Target, a peptidase C39-like domain-containing protein from Myroides: MKDNKTLFISKLNIGNSGVELNYVDEDDKDFFVQQGSLDGACAVYSFFMLLMIQGIIRRSDIGIYMKVKRNTFVGKLVHHFFNDNGMHWEGNYFSDLKKGFEKASTSRAVITIDSLNLYKKIVDYLNRDLPVLVSIQFKGKDAGAHAIVVIGYELDKKGELTKLFCLDPGGKKPNYAYQNNVLLIKEYPTAKYRDYDILSMSQIYINEIMIVE

Starting design, a 94-residue minibinder: VREVEPNSPHSEEIQELEQAIERLREVAETGDEEAIRRAKRRARSLSRKLLTSGLATSPEVDRLLDEFLDLSEYLERVFGLSSSDLDDFDDDFD

The site had two main parts. The binder's N-terminal loop ran along a target strand, with binder R2 and V4 forming backbone hydrogen bonds to target F8 and T6. Binder helices 2 and 3 covered a largely nonpolar patch of target V182, Y196, I198, L199 and M201, and binder D62 formed a salt bridge with target K163.

All structures and outcomes reported here are computed predictions that have not been verified by experiment. Each mutant was made from the baseline, meaning the best design up to that point.

## Mutant 1

With G54→M and E73→H, the mutant was predicted to bind about as strongly as the baseline, which was kept. In the binder loop after helix 2, M54 gained a backbone hydrogen bond to target Q179. On helix 3, H73 lost the glutamate's hydrogen bonds to target Y196 and Q203. Gain and loss may have cancelled, although the pose also shifted.

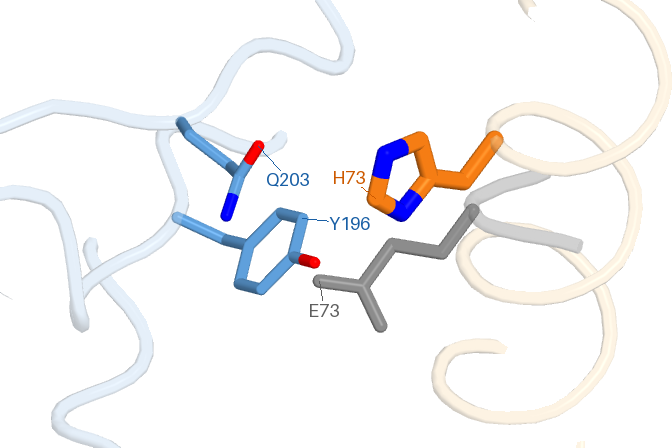
E73→H beside target Y196 and Q203, with the old side chain in gray, the new one in orange and target residues in blue. The close-ups each come from a single predicted structure, whose polar contacts are dashed; a bond that most other predictions lack is treated as absent in the text.

## Mutant 2

Following E3→M, F68→L and E73→Y, the target was expected to be bound about as well as before, and none was retained. In the N-terminal loop, M3 added contact with target L7 while staying against K5. On helix 3, L68 still met target M201, but Y73 lost both of the glutamate's hydrogen bonds. The extra nonpolar contact brought no evident net gain.

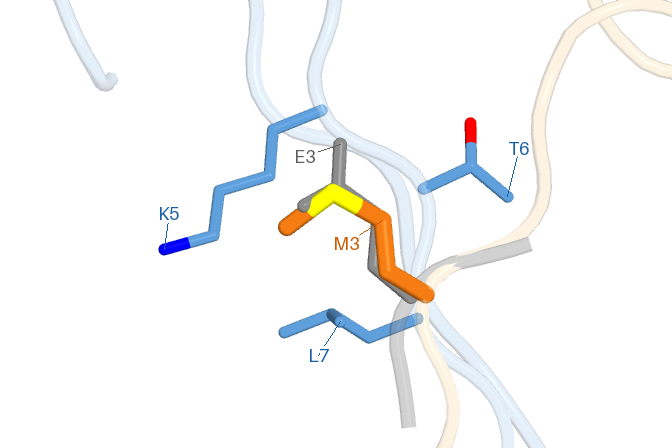
E3→M beside target K5, T6 and L7.

## Mutant 3

E73→D with D87→Q appeared inconsequential for predicted binding, and the baseline stood. The shorter D73 kept its charge but no longer hydrogen-bonded to target Y196 or Q203. Binder position 87, on helix 4, had no stable contact in either form. Three mutants had now lost the E73 bonds without a net penalty, suggesting that they contributed little.

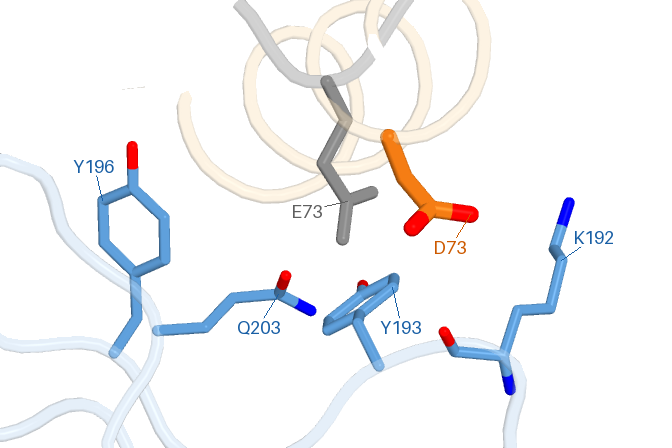
E73→D with target K192, Y193, Y196 and Q203.

## Mutant 4

The modelled interaction benefited from R2→K, A56→Y and D92→P, and this mutant became the baseline. All three lay in binder loops. K2 preserved the arginine's hydrogen bonds to target F8, L12 and Y178 and added packing against S10 and Y178. Where A56 had only grazed the surface, Y56 rested against target K163 and V182, plausibly filling space that a methyl group could not. P92 merely brushed target K172. No substitution could be credited alone.

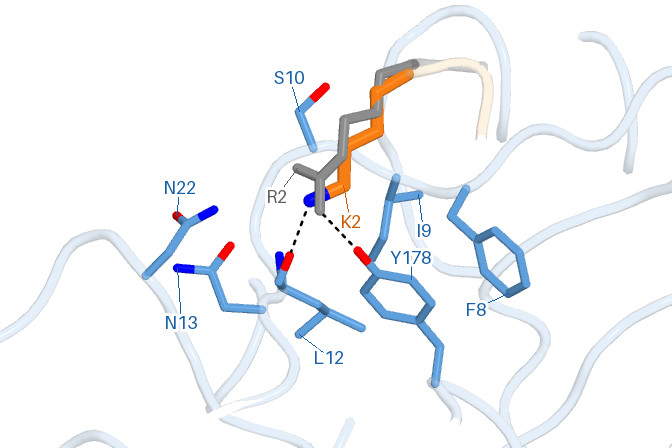
R2→K among target F8, S10, L12 and Y178.

## Mutant 5

As far as predicted binding went, V1→I, K2→R and D62→E were detrimental and were discarded. At the N-terminus, I1 gained contact with target L126 but lost a backbone hydrogen bond to S10, and R2 gave up the lysine's packing against target S10 and Y178. E62, on helix 3, kept the salt bridge to target K163. A poorer fit around target S10 was one possible cause.

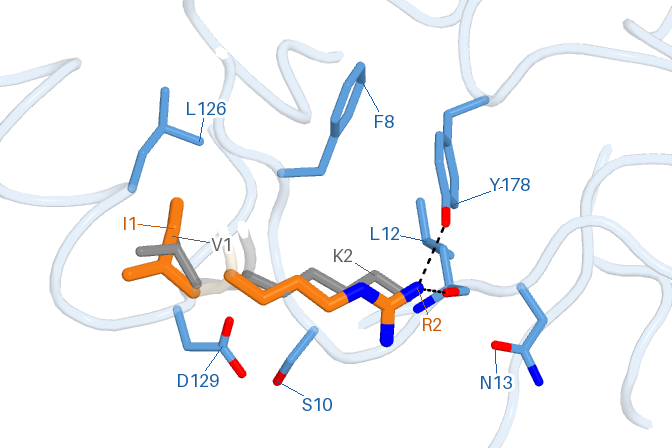
V1→I and K2→R with target F8, S10, L126, D129 and Y178.

## Mutant 6

For computed binding, V1→R with R48→M was detrimental, so the baseline was unchanged. V1 had nestled against target L7, F8 and N127, with backbone bonds to S10 and D129, whereas the long, charged R1 held no lasting contact. On helix 2, M48 lay against target I198 and L199 but could not donate the arginine's hydrogen bond to the L199 backbone. Either loss could have mattered.

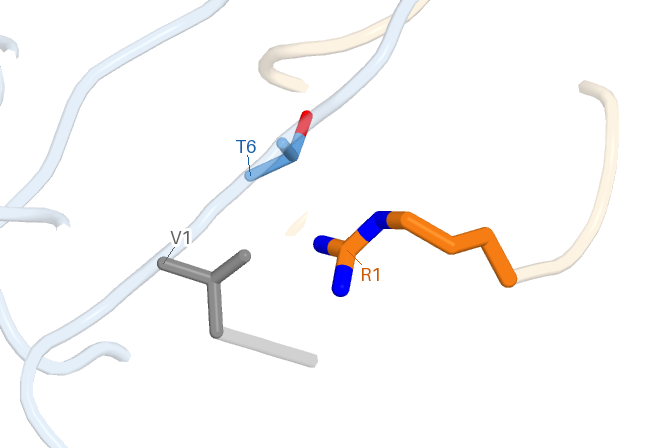
V1→R near target T6, with the old binder laid onto the new pose.

## Mutant 7

The mutant carrying K2→Y, T52→D and D62→G was predicted to bind far less strongly than the baseline and was dropped. It could not be placed reliably on the target, so its contacts were unknown. Previously, binder K2 had bonded to target L12 and Y178, T52 on helix 2 had touched target N180, and D62 had paired with target K163. Glycine cannot form that salt bridge and may also have loosened helix 3.

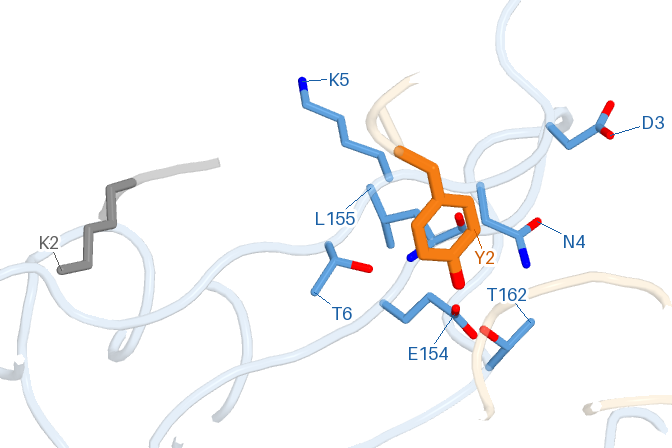
K2→Y, with the mutant laid onto the baseline's pose and target D3, N4, K5, T6 and E154 among the residues drawn.

## Mutant 8

Following T57→G, L69→F and D85→E, the target was predicted to be bound better, and all three were carried forward. Loop residue T57 had only skimmed target N4, T6 and E154, whereas G57 hydrogen-bonded to each through its backbone, perhaps because losing the side chain allowed a closer approach. On helix 3, F69 kept target Y196 and exchanged M201 for L184 and I198, nonpolar partners suited to an aromatic ring. Binder position 85, on helix 4, remained unengaged.

Elsewhere, binder Y56 gained a hydrogen bond to the target Y178 backbone, K2 bonded to target N13, and P6 met target D3. The contributions of G57 and F69 could not be separated.

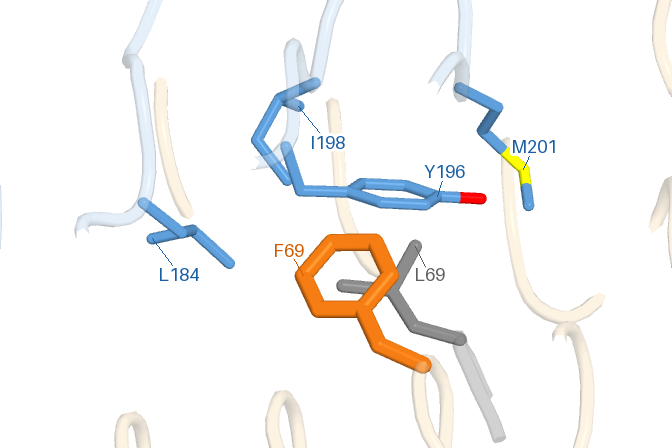
L69→F with target L184, Y196, I198 and M201.

## Mutant 9

The modelled interaction suffered greatly with R44→Q, T52→S and S83→D, which were rejected. On helix 2, Q44 still touched target M201, but the smaller S52 lost target N180. On helix 4, D83 lost the serine's hydrogen bond to the target M201 backbone, possibly because a carboxylate cannot donate one. Binder Y56 also lost both its packing and its hydrogen bond with target Y178.

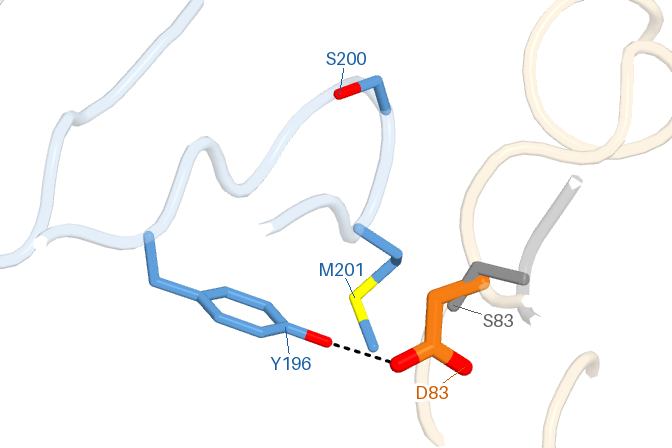
S83→D beside target Y196, S200 and M201.

## Mutant 10

As far as computed binding went, E3→V with R48→Q was strongly detrimental, and the baseline was retained. V3 contacted target L7 instead of K5, and Q48 kept the hydrogen bonds to the backbone of target I198 and L199. These modest local changes did not explain so large a decline. Farther away, binder P6 lost target D3, and Y56 again parted from target Y178.

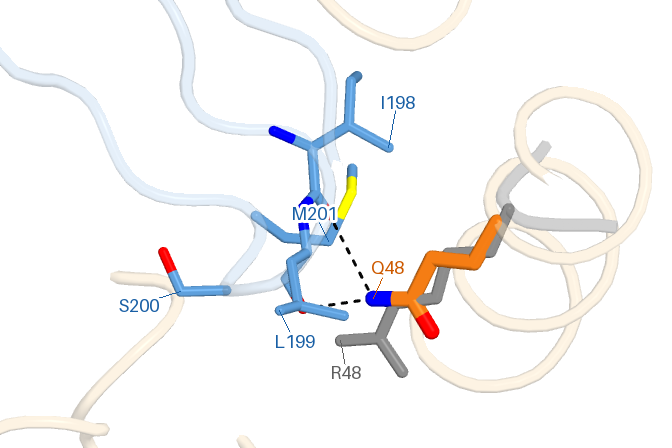
R48→Q with target I198, L199, S200 and M201.

## Mutant 11

For predicted binding, V1→N with L51→N was highly detrimental and was not adopted. No dependable model of the complex emerged. In the baseline, V1 had sat against target L7 and F8, and L51 on helix 2 against target V182 and I198. A polar amide would probably be a poor partner for either nonpolar surface.

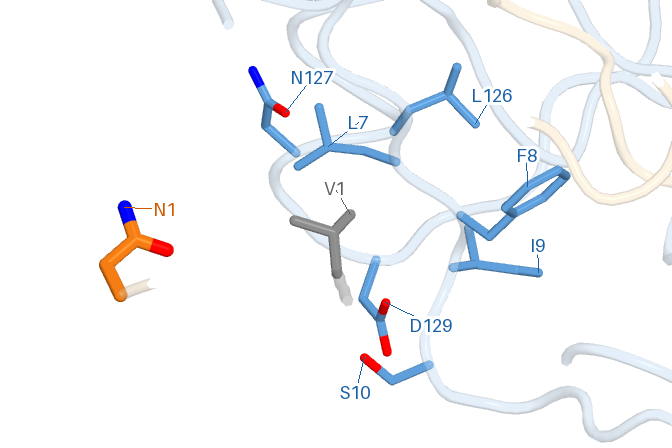
V1→N near target L7, F8, S10 and N127, with the mutant laid onto the baseline's pose.

## Mutant 12

With R48→W, L51→F and E73→H, the mutant was expected to bind far less strongly and was set aside. W48 traded hydrogen bonds to the backbone of target I198 and L199 for one to N180. F51 kept the leucine's contacts and added target K163, while position 73 stayed marginal. Binder G57 lost its backbone bond to target N4, and Y56 its packing against target Y178. The two bulky rings on helix 2 may have displaced the adjoining loop.

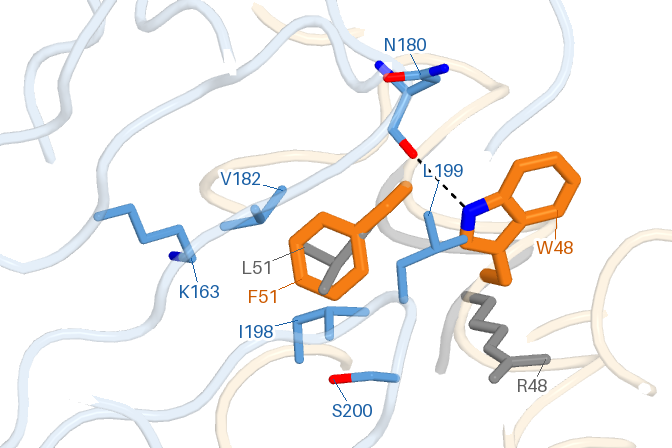
L51→F and R48→W with target K163, N180, V182, I198 and L199.

## Mutant 13

Following K2→M, L51→R and S72→G, predicted binding was far worse, and the baseline stood. The mutant's placement was uncertain, leaving only the old contacts to interpret. Methionine lacks the amino group available to K2 for bonding with target L12, N13 and Y178, and R51 put a charge where leucine had met target V182 and I198. Binder S72 had made no stable contact, though glycine could have weakened helix 3.

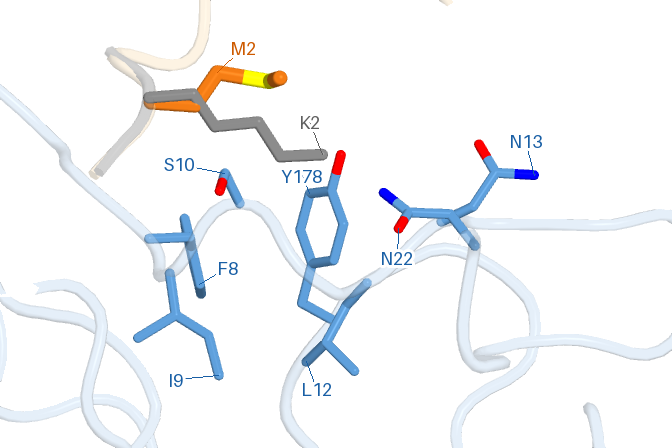
K2→M with target F8, S10, L12, N13 and Y178.

## Mutant 14

The computed interaction suffered severely with R44→Y, L51→F and D62→F, and none was kept. No reliable binding geometry was obtained. Aromatic rings replaced side chains that had faced target M201, V182 and K163, respectively. Crowding was a possible cause, as was the loss of the aspartate's salt bridge to target K163 and hydrogen bond to N4. Removing the like charge near target E154 apparently did not compensate.

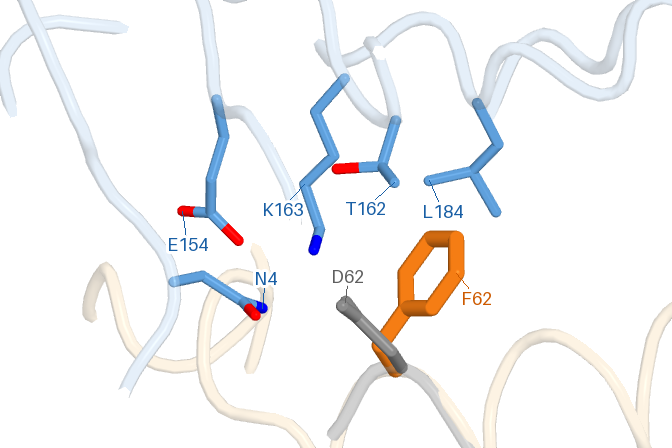
D62→F near target N4, E154 and K163, with the mutant laid onto the baseline's pose.

## Mutant 15

As far as modelled binding went, R48→F, F69→L and F93→D were detrimental and were discarded. F48 touched target L199 but offered no side-chain hydrogen bonds. L69 withdrew from target L184 and I198, contacting Y196 and M201. In the C-terminal loop, D93 lost the phenylalanine's contacts with target G171, N180 and L199, although binder F89 now reached L199. Each substitution removed something, so the cause remained unresolved.

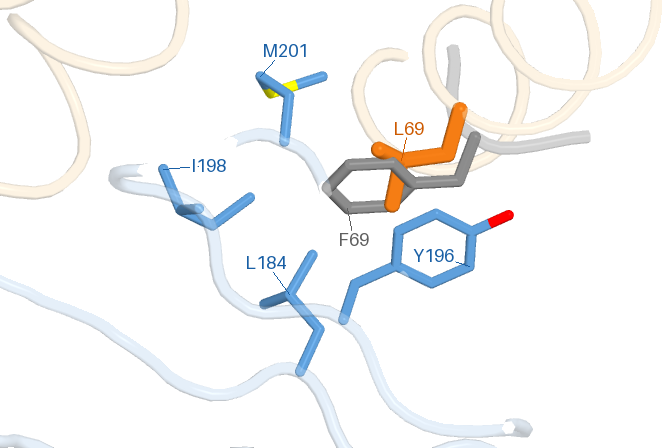
F69→L with target L184, Y196, I198 and M201.

## Mutant 16

For predicted binding, R48→Q with F93→L was roughly neutral, leaving the baseline in place. Q48 kept a hydrogen bond to the backbone of target L199, L93 made no persistent contact, and binder S83 lost its bond to target M201. This suggested that the F93 contacts and the S83 bond were dispensable, and that R48→Q alone was unlikely to explain mutant 10.

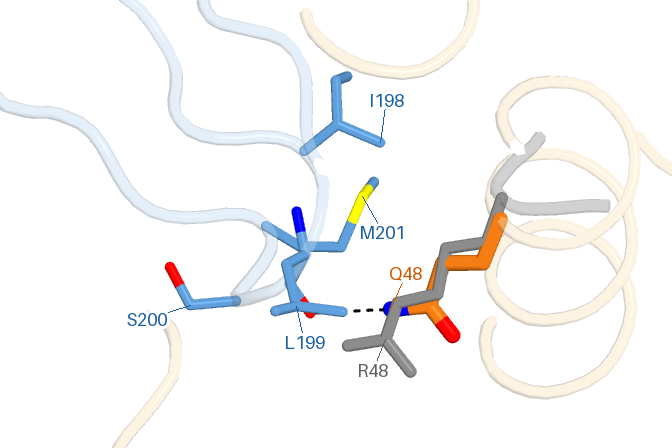
R48→Q beside target I198, L199, S200 and M201.

## Mutant 17

The mutant with E3→V and P6→D was predicted to bind more strongly and became the baseline. In the N-terminal loop, V3 exchanged target K5 for the nonpolar L7, while D6 lost the proline's contact with target D3. Binder V4 gained packing against target Y178, and R48 against target I198.

Because E3→V had also appeared in mutant 10, any benefit from it probably depended on its partner substitution. Binder Y56 lost its packing against target Y178 in both mutants, but kept the hydrogen bond here.

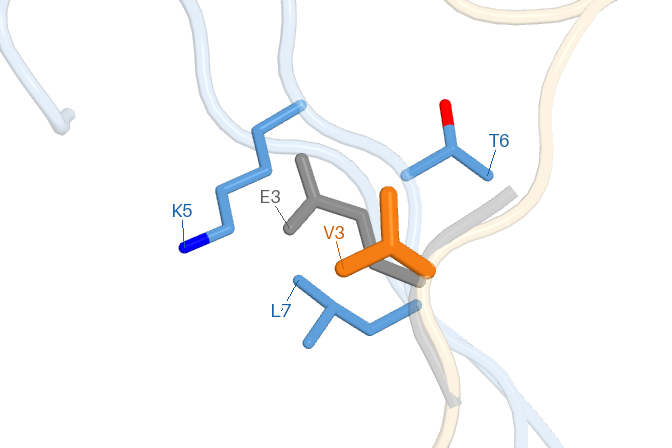
E3→V beside target K5, T6 and L7.

## Mutant 18

Following P59→I, F69→T and E76→D, all on helix 3, the target was expected to be bound far worse, and the mutant was rejected. Its position on the target could not be established. Small, polar threonine was unlikely to cover target L184, Y196, I198 and M201 as F69 had. Binder P59 had leaned against target N4, so its replacement may also have mattered, whereas E76 had held no regular contact.

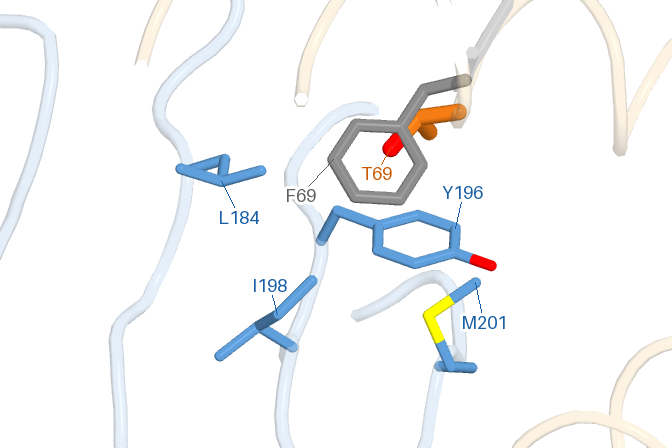
F69→T near target L184, Y196, I198 and M201, with the mutant laid onto the baseline's pose.

## Final design

The best design overall was mutant 17: VKVVEDNSPHSEEIQELEQAIERLREVAETGDEEAIRRAKRRARSLSRKLLTSGLYGSPEVDRLLDEFFDLSEYLERVFGLSSSELDDFDDPFD

It carried R2→K, E3→V, P6→D, A56→Y, T57→G, L69→F, D85→E and D92→P. It was predicted to bind far better than the starting design, and its interface was modelled with confidence.

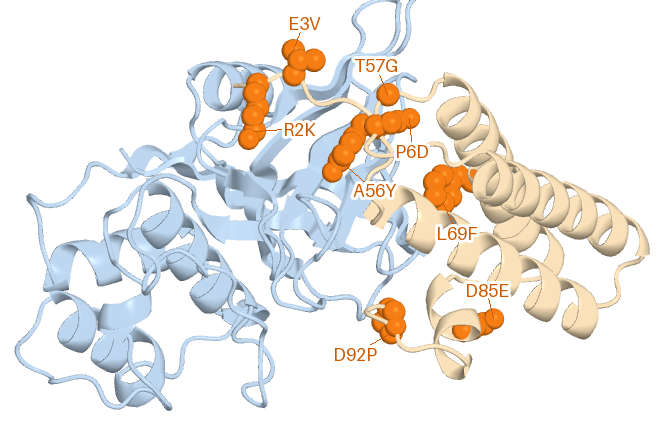
The final complex, with the target in pale blue, the binder in pale orange and side chains that differ from the start as orange spheres.

## What the predictions favored

Along target T6 to S10, the predictions favored a binder N-terminus held by backbone hydrogen bonds, with compact nonpolar valines at positions 1, 3 and 4 and a lysine at 2 reaching target L12 and Y178. In the loop after helix 2, they favored a large aromatic residue at 56 followed by glycine, whose backbone bonded to target N4, T6 and E154.

Over target L184, Y196, I198 and M201, they favored leucine at binder position 51 and phenylalanine at 69. Around this nonpolar core, the preferred designs kept a flexible hydrogen-bond donor at 48 for the target L199 backbone and an aspartate at 62 for target K163. Binder positions 73 and 93 seemed less demanding.

The predictions disfavored replacing binder V1 or K2, placing polar, charged or aromatic residues at 51, using hydrophobic residues at 48, removing the acid at 62, and shrinking F69. Every mutant combined substitutions, so these preferences for single positions remain inferences.